# Designing a minibinder against a DUF2267 domain protein

A tryptophan sits in a loop on the target, a DUF2267 domain-containing protein from Pseudovibrio axinellae. Beside it lies a helical surface of nonpolar side chains, interrupted by an aspartate and an arginine, and the target's N-terminal segment completes the site. Our binder is a helical miniprotein of 78 residues. Every structure and outcome here is computed, with no experimental measurement behind it.

Target sequence: MPMPQEYQLASQQFESFLKDAQETLGLTTRNQTYTSVQAVLLTFRHRLSPEKILRFADALPPVLRAIFVSDWQTEQFISRFGDYQDWIMDVKALRTHHNFSQETAVCQVSKALRQYVDLSHFQATLETLGADAVRYWSIDLPAEGR

Starting binder: MEKKKKGYKELLDHLLKNSKDLNEKKITFGVIMYLIARKGEEEIFDFLIEEYSKVEEYKDFVEQAKKDREKVLEELRQ

This is the structural model for those sequences.
Amino acid sequence: MPMPQEYQLASQQFESFLKDAQETLGLTTRNQTYTSVQAVLLTFRHRLSPEKILRFADALPPVLRAIFVSDWQTEQFISRFGDYQDWIMDVKALRTHHNFSQETAVCQVSKALRQYVDLSHFQATLETLGADAVRYWSIDLPAEGR
Amino acid sequence: MEKKKKGYKELLDHLLKNSKDLNEKKITFGVIMYLIARKGEEEIFDFLIEEYSKVEEYKDFVEQAKKDREKVLEELRQ
């Protein structure tokens, strides 16, 4: 529930991020929003090597960074990157019992996240991770298939 | 278990090294340890506390993480 007071500024920034993400995602609760954000982050993480995971983590605000690297394991399979339909399928699989038509969730989380990072550093980081990473965090909804 | 401990030590070493300043290191360490505590990973938590207690710069972070764990345990009982 609440973060320890010593992290109150970081907690305030994180709560502001969640409020923005909730509005963008069209979700009714903070907990649904948190779960959706986590799912988008973990779906991305599953497509990265450990080195790339750490590089992306360095570009995140500290609370999101901690969520992104949570349950850390050194042996991980790396999923095929795929396209938006593959990403949203994996995001929805992490949200059991949720009956959403949020086909735009990855794009919507990206829009909210970009308000809370150093944009030039974030974009440069994505470019070092590769074209697939740039596509994942694009704010434009990719056309299906093409 | 030993791979997981080593993995977390390497993770935190990287993130703390690349943090911009002491305040960012404090937040990064504190939130990660808090999430470890909330997941109930006691062996990982204790290992990291022991390792980072050896680093003078991080002693206050370690003490705060111990206090935060006590609050987590209190919340779970209620």
């Amino acid at each position: 529930m609440p973060m320890p007071q010593e992290y109150q500024l970081a907690s305030q920034q994180f709560e502001s991020f969640l409020k923005d993400a909730q509005e963008t995602l069209g979700l009714t609760t903070r907990n649904q929003t948190y779960t959706s954000v986590q799912a988008v982050l973990l779906t991305f993480r599953h497509r990265l090597s450990p080195e790339k995971i750490l590089r992306f983590a360095d570009a995140l605000p500290p609370v999101l960074r901690a969520i992104f690297v949570s349950d850390w394991q050194t042996e991980q399979f790396i999923s095929r990157f795929g396209d938006y339909q593959d990403w949203i399928m994996d995001v929805k699989a992490l949200r059991t019992h949720h009956n959403f038509s949020q086909e735009t969730a990855v794009c919507q989380v990206s829009k909210a996240l970009r308000q809370y990072v150093d944009l030039s550093h974030f974009q440069a980081t994505l470019e070092t991770l590769g074209a697939d990473a740039v596509r994942y965090w694009s704010i434009d909804l990719p056309a299906e298939g093409r | 278990m030993e791979k997981k401990k080593k993995g977390y030590k390497e993770l935190l070493d990287h993130l703390l090294k690349n943090s911009k300043d002491l305040n960012e290191k404090k937040i990064t360490f504190g939130v990660i340890m808090y999430l470890i505590a909330r997941k109930g990973e006691e062996e990982i938590f204790d290992f990291l506390i022991e390792e980072y207690s050896k680093v003078e710069e991080y002693k206050d972070f370690v003490e705060q993480a111990k206090k935060d764990r006590e609050k987590v345990l209190e919340e779970l009982r209620q």

In the starting model, the binder's helix 1 runs from the target's Trp72 toward Leu54 and Asp58. Helix 2 covers the target's Pro62, Val63 and Ala66, while helix 4 meets Glu6 and Tyr7. Each round mutates the baseline, meaning the best design so far, and is compared with it.

## Round 1: K3S

With K3S, the design ranks about level with the baseline. The binder's Lys3, early in helix 1, has no persistent contact with the target, and neither does serine. Removing a charge that has no partner seems to cost little, and the baseline stays.

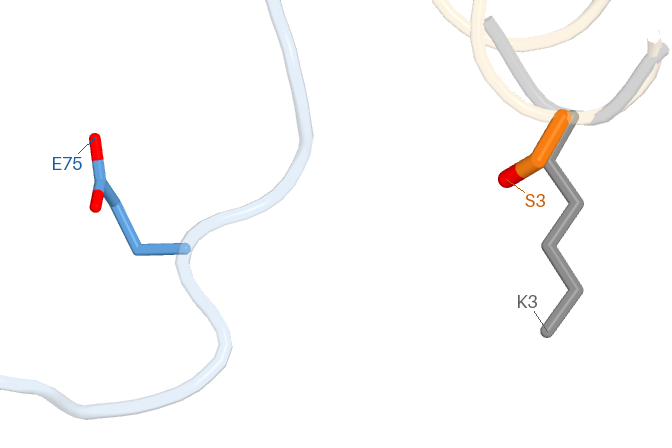
K3S near the target's Glu75, with the old side chain in gray, the new one in orange and target residues in blue. Only one of the repeated predictions is pictured each time, with dashes for its possible hydrogen bonds; the text follows the consensus of the predictions, so the two can differ.

## Round 2: H14K

H14K makes predicted binding much weaker. The binder's His14, in helix 1, rests against the target's Leu54 and hydrogen bonds to Asp58. Lysine might look like a natural partner for an aspartate, but the variant cannot be placed reliably on the target, so its contacts are unknown. My inference is that the compact ring combines packing and hydrogen bonding in a way a flexible chain cannot. His14 stays.

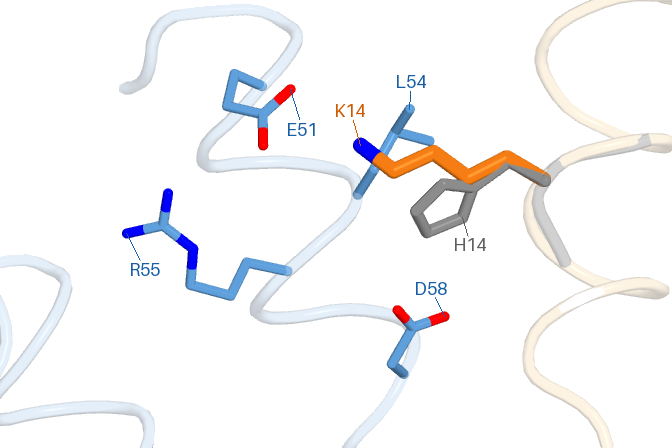
H14K laid onto the baseline's pose, with the target's Glu51, Leu54, Arg55 and Asp58.

## Round 3: L11N

Predicted affinity falls sharply with L11N. The binder's Leu11, also in helix 1, lies against the target's Val69 and Trp72. Asparagine keeps Trp72 and touches Leu54 but loses Val69, and the binder's Asn18 drops its hydrogen bond to the target's Asp58. A small polar amide is probably a poor trade for leucine among such greasy neighbors. The mutation is discarded.

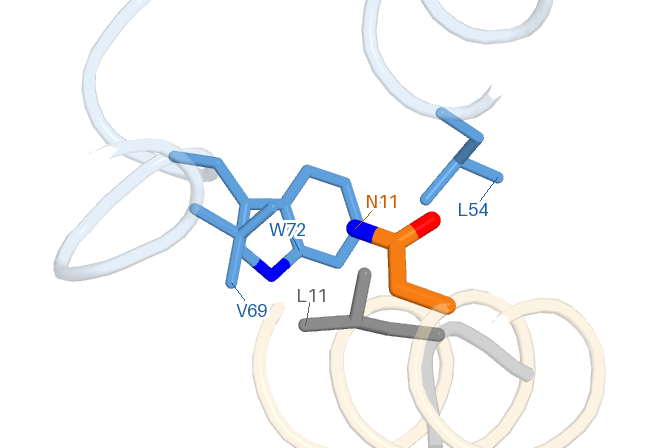
L11N beside the target's Leu54, Val69 and Trp72.

## Round 4: E41D

The E41D variant ranks higher and becomes the baseline. The binder's Glu41, in the loop after helix 2, sits close to the target's Asp71, which carries the same charge. The shorter aspartate is still close, so the repulsion has not simply vanished. Elsewhere, the binder's Lys26 gains contact with the target's Tyr7, and its Leu35 with Met1. A small adjustment in seating may be responsible, but the local contacts do not explain the gain.

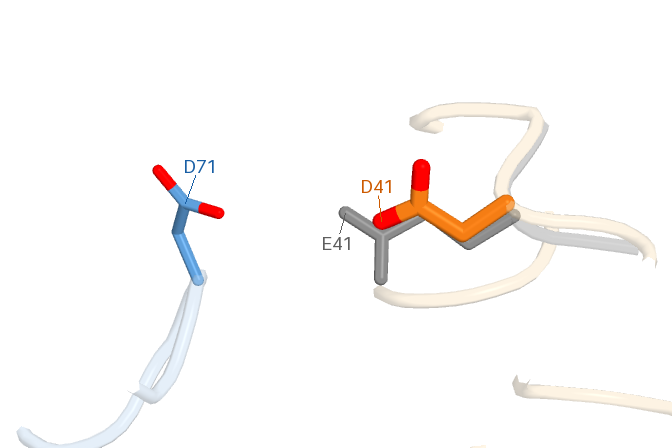
E41D next to the target's Asp71.

## Round 5: L15M and N18G

Combining L15M with N18G makes the modelled interaction much weaker. In helix 1, methionine preserves Leu15's contact with the target's Arg65 and adds Ala57. Glycine gives up the packing and hydrogen bond that the binder's Asn18 makes with the target's Asp58, and the contacts gained in round 4 disappear too. Glycine also tends to destabilize helices, which makes it my suspect, though the pair cannot be separated. Neither is kept.

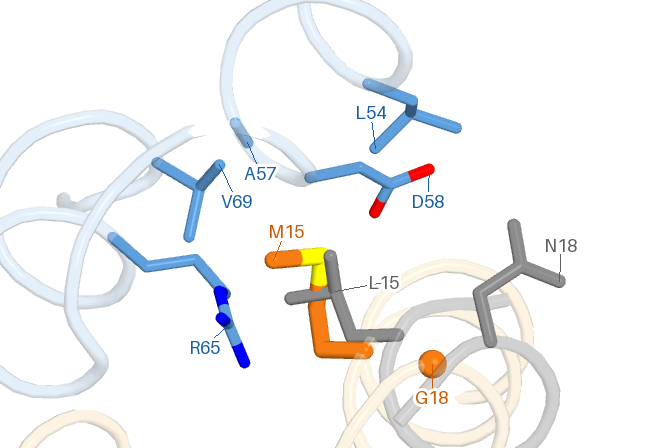
L15M and N18G with the target's Leu54, Ala57, Asp58, Arg65 and Val69.

## Round 6: L35V

For L35V, predicted affinity is lower. The binder's Leu35 extends from helix 2 to the target's Met1, Ala66 and Ile67, whereas valine only grazes Ser70. The binder's Ile32 also loses the target's Val69. Valine is still hydrophobic but appears too short to reach this patch, so leucine remains in the baseline.

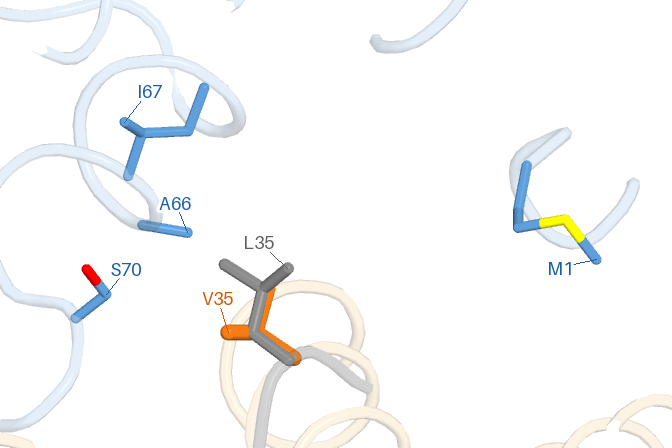
L35V with the target's Met1, Ala66, Ile67 and Ser70.

## Round 7: L11F and I32M

Together, L11F and I32M rank lower. Phenylalanine keeps Leu11's partners on the target, Val69 and Trp72, and adds Ile53 and Leu54. In helix 2, methionine touches the target's Ala66 and Val69 just as isoleucine does. The start of helix 1 rearranges: the binder's Gly7 and Tyr8 lose their hydrogen bonds to Trp72, while its Lys3 and Lys4 engage the same target loop. The wider contact of the ring brings no net gain, and either mutation could be responsible. Both are dropped.

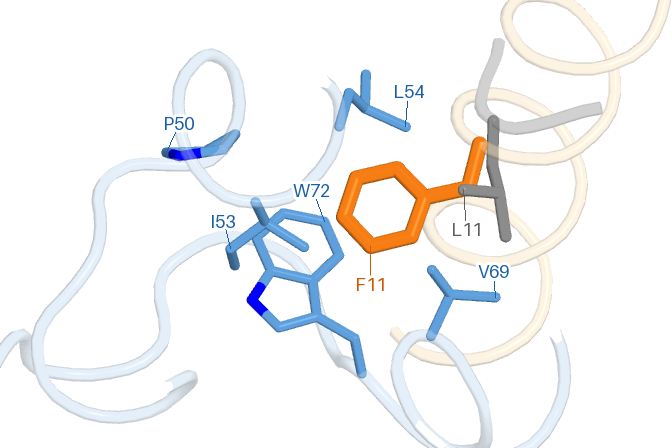
L11F among the target's Pro50, Ile53, Leu54, Val69 and Trp72.

## Round 8: E24R and R38E

With E24R and R38E, predicted binding is far weaker. Both reverse a charge in helix 2. The binder's Glu24 lies against the target's Pro62 and forms a salt bridge with Arg65, while arginine here finds no lasting partner. The binder's Arg38 only brushes the target's Met1 and Pro2, and glutamate settles against Met1. Replacing a salt bridge with like charges is the likelier problem, although it is not tested alone. The baseline holds.

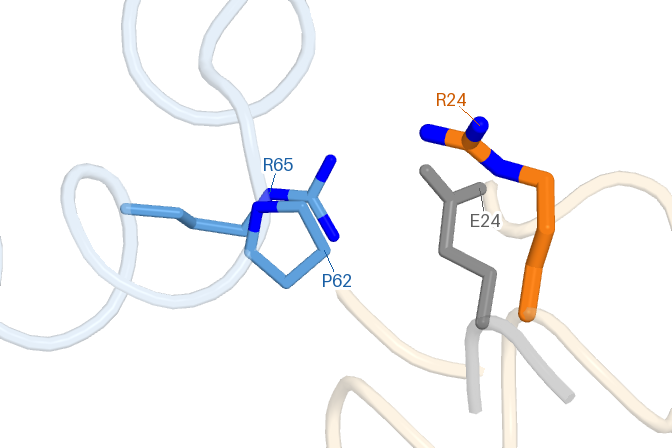
E24R facing the target's Pro62 and Arg65.

## Round 9: D68E

D68E leaves predicted affinity essentially unchanged. The binder's Asp68, in helix 4, touches the target's Pro4 and hydrogen bonds to Tyr7, close to the like charge of Glu6. Glutamate exchanges those contacts for packing against Glu6 and Tyr7, with the repulsion still present. The binder's Gln64 also loses its hydrogen bond to Glu6. This edge seems to tolerate either acid, and aspartate stays.

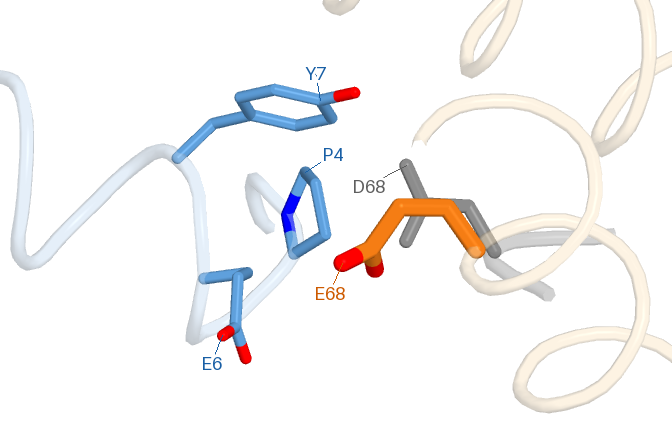
D68E beside the target's Pro4, Glu6 and Tyr7.

## Round 10: E10I and L35F

When E10I is paired with L35F, the modelled interaction gets stronger, and both enter the baseline. The binder's Glu10 has no regular partner, but isoleucine reaches from helix 1 to the target's Leu54 and Trp72. In helix 2, Phe35 retains the target's Ala66 and Ile67 and trades Met1 for Val63. Both plausibly bury more nonpolar surface, and neither can take sole credit.

The binder's Gly7 and Tyr8 release the target's Trp72, with Tyr8 moving to Ser70 and Asp71. The same Trp72 bonds are lost in round 7 with the opposite outcome, so they alone do not appear to decide the ranking.

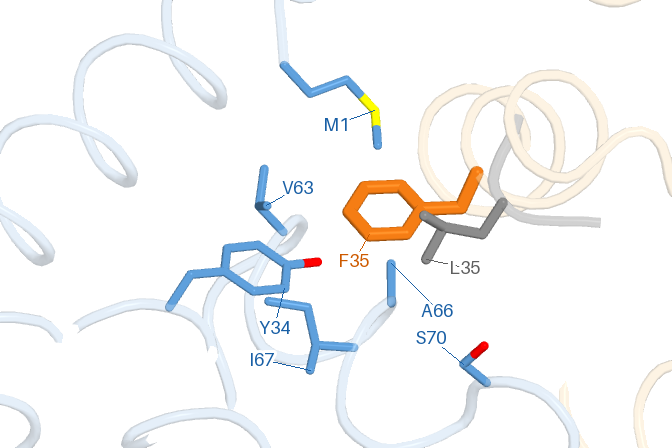
L35F with the target's Met1, Val63, Ala66, Ile67 and Ser70.

## Round 11: Y8L

Y8L ranks far below the baseline. The binder's Tyr8, in helix 1, lies along the target's Ser70 and Asp71 and hydrogen bonds to the Asp71 backbone. Leucine has neither the reach nor the hydroxyl, and makes only glancing contact with Val69 and Trp72. The binder's Ile10 also loses the target's Leu54, and its Ile32 loses Val69, suggesting that tyrosine helps seat the neighboring residues. Tyr8 is retained.

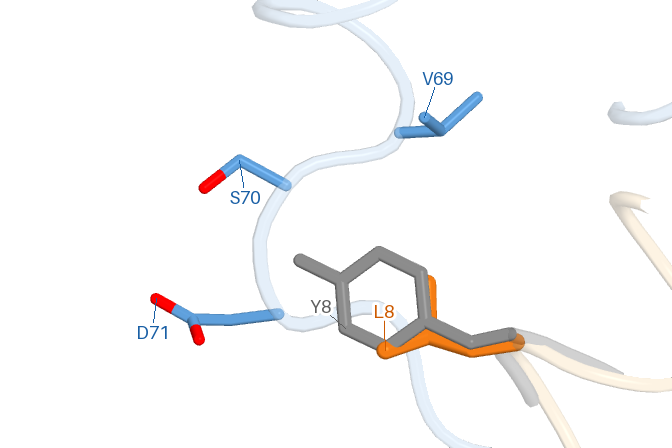
Y8L near the target's Val69, Ser70 and Asp71.

## Round 12: K3L and N18R

After K3L and N18R, predicted binding is much the same. The binder's Lys3 now touches the target's Gln73, and leucine keeps that contact while adding Glu75. Farther along helix 1, arginine replaces Asn18's hydrogen bond to the target's Asp58 with packing and a salt bridge. An exposed salt bridge competes with water and may offer little over the bond it replaces, though opposing effects could also cancel. Neither mutation goes forward.

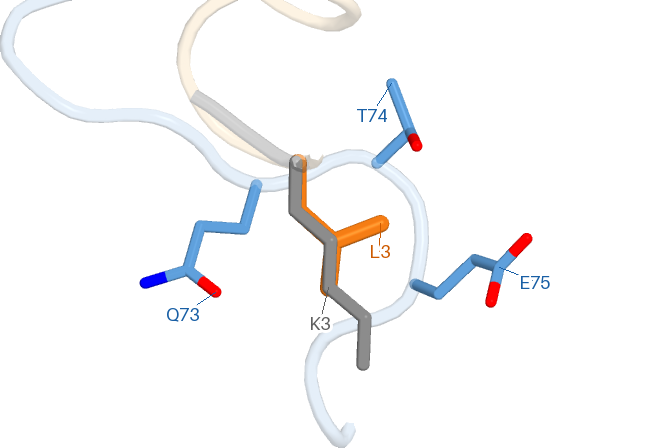
K3L alongside the target's Gln73, Thr74 and Glu75.

## Round 13: Y8E

Under Y8E, predicted affinity falls steeply. Glutamate loses Tyr8's packing and backbone hydrogen bond, only skimming the target's Val69, Asp71 and Trp72. The binder's Ile10 and Ile32 shed the same contacts as with Y8L, and a new salt bridge from its Lys3 to the target's Glu75 does not compensate. Charge near Asp71 may hurt, but neutral leucine fares badly too, so the missing ring and hydroxyl are the better shared explanation. Tyrosine stays.

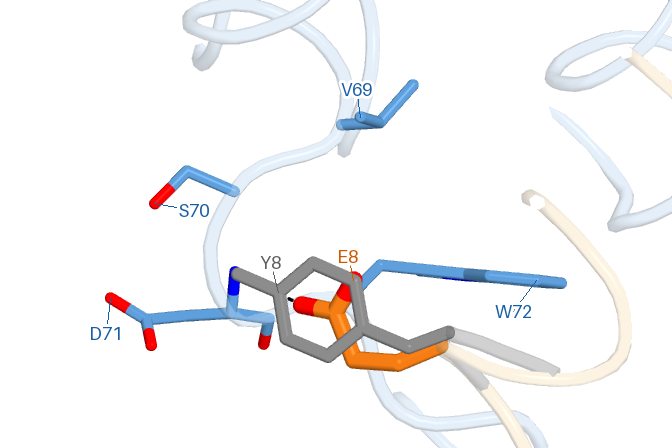
Y8E with the target's Val69, Ser70, Asp71 and Trp72.

## Round 14: L11Y and T28V

The combination of L11Y and T28V ranks about even with the baseline. Tyrosine keeps Leu11's contacts with the target's Leu54 and Val69, gives up Trp72, adds Ala57, and hydrogen bonds to Asp58 and Arg65. In helix 2, valine swaps Thr28's hydrogen bond to Arg65 for packing on Arg65 and Pro62. Meanwhile the binder's His14 loses its bond to the Leu54 backbone. Gains and losses seem to balance, so an aromatic can fit at position 11, at least in this pairing. The baseline is unchanged.

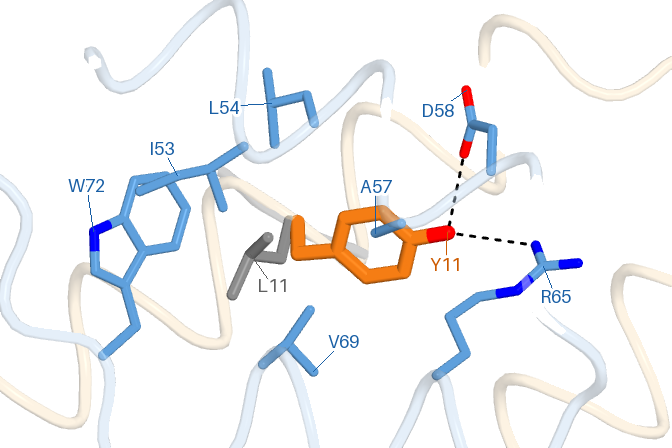
L11Y among the target's Leu54, Ala57, Asp58, Arg65, Val69 and Trp72.

## Round 15: L15V

L15V makes predicted binding weaker. The binder's Leu15 spans the target's Ala57, Asp58 and Arg65, but valine scarcely reaches Arg65. Its helix 1 neighbors suffer too, as Leu11 loses the target's Trp72 and Asn18 its bond to Asp58. As at position 35, a short, branched side chain probably leaves a gap. Leucine is kept.

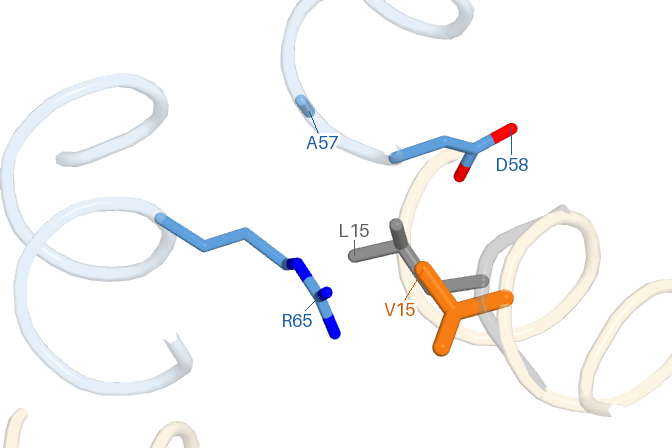
L15V opposite the target's Ala57, Asp58 and Arg65.

## Round 16: Y34A and K39E

With Y34A and K39E, the modelled interaction gets weaker. The binder's Tyr34, in helix 2, covers the target's Met3 and Pro4 and hydrogen bonds to the Pro2 backbone, while alanine retains only Met3. The binder's Lys39 forms a salt bridge with the target's Asp71, which glutamate cannot make. Either loss could account for the result, and neither mutation is adopted.

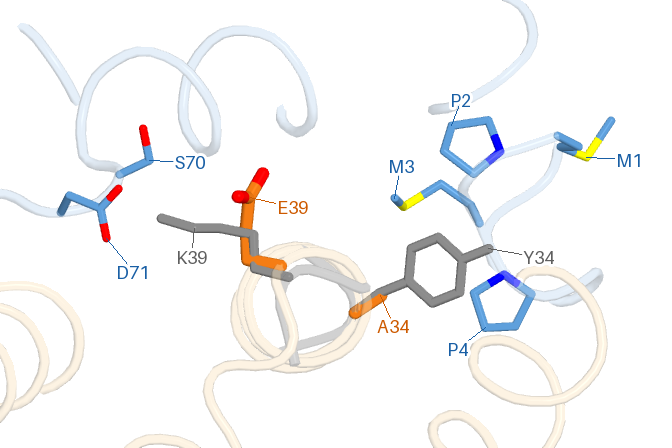
Y34A and K39E with the target's Met1, Pro2, Met3, Pro4, Ser70 and Asp71.

## The resulting design

The best design comes from round 10 and carries E10I, L35F and E41D. It ranks far higher than the start, and its interface is predicted with confidence.

Final binder: MEKKKKGYKILLDHLLKNSKDLNEKKITFGVIMYFIARKGDEEIFDFLIEEYSKVEEYKDFVEQAKKDREKVLEELRQ

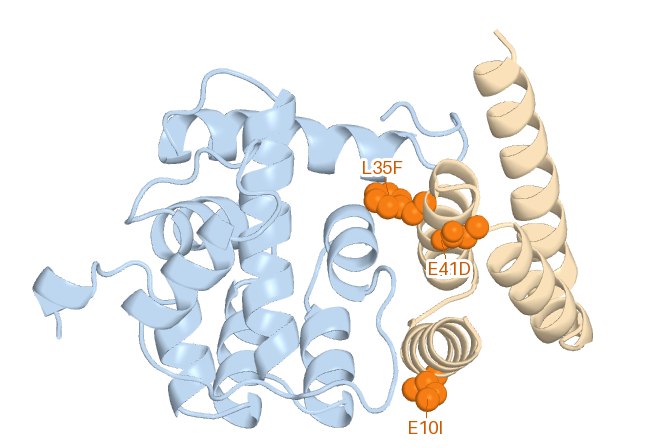
The whole final complex, with the target in pale blue, the binder in pale orange and the side chains that differ from the start as orange spheres.

## What this target wants from a binder

The predictions favor a nonpolar core with enough reach. The binder's Ile10 and Leu11 cover the target's Leu54 and Trp72, Leu15 lies against Ala57 and Arg65, and Phe35 covers Val63, Ala66 and Ile67. Ile10 and Phe35 are supported only as a pair.

Around that core, the models most clearly favor the binder's Tyr8 against the target's Asp71 backbone and its His14 between Leu54 and Asp58. Paired mutations suggest, less firmly, keeping a hydrogen bond donor at binder position 18, an acid at 24, tyrosine at 34 and a positive charge at 39. Aspartate is preferred to glutamate at 41 for unclear reasons, while positions 3 and 68 tolerate the changes tried.

On these predictions, avoid valine at 15 or 35, a small polar residue at 11, replacing the rings at 8 and 14, and charges that match the target's Arg65 or Asp71 where a salt bridge is available.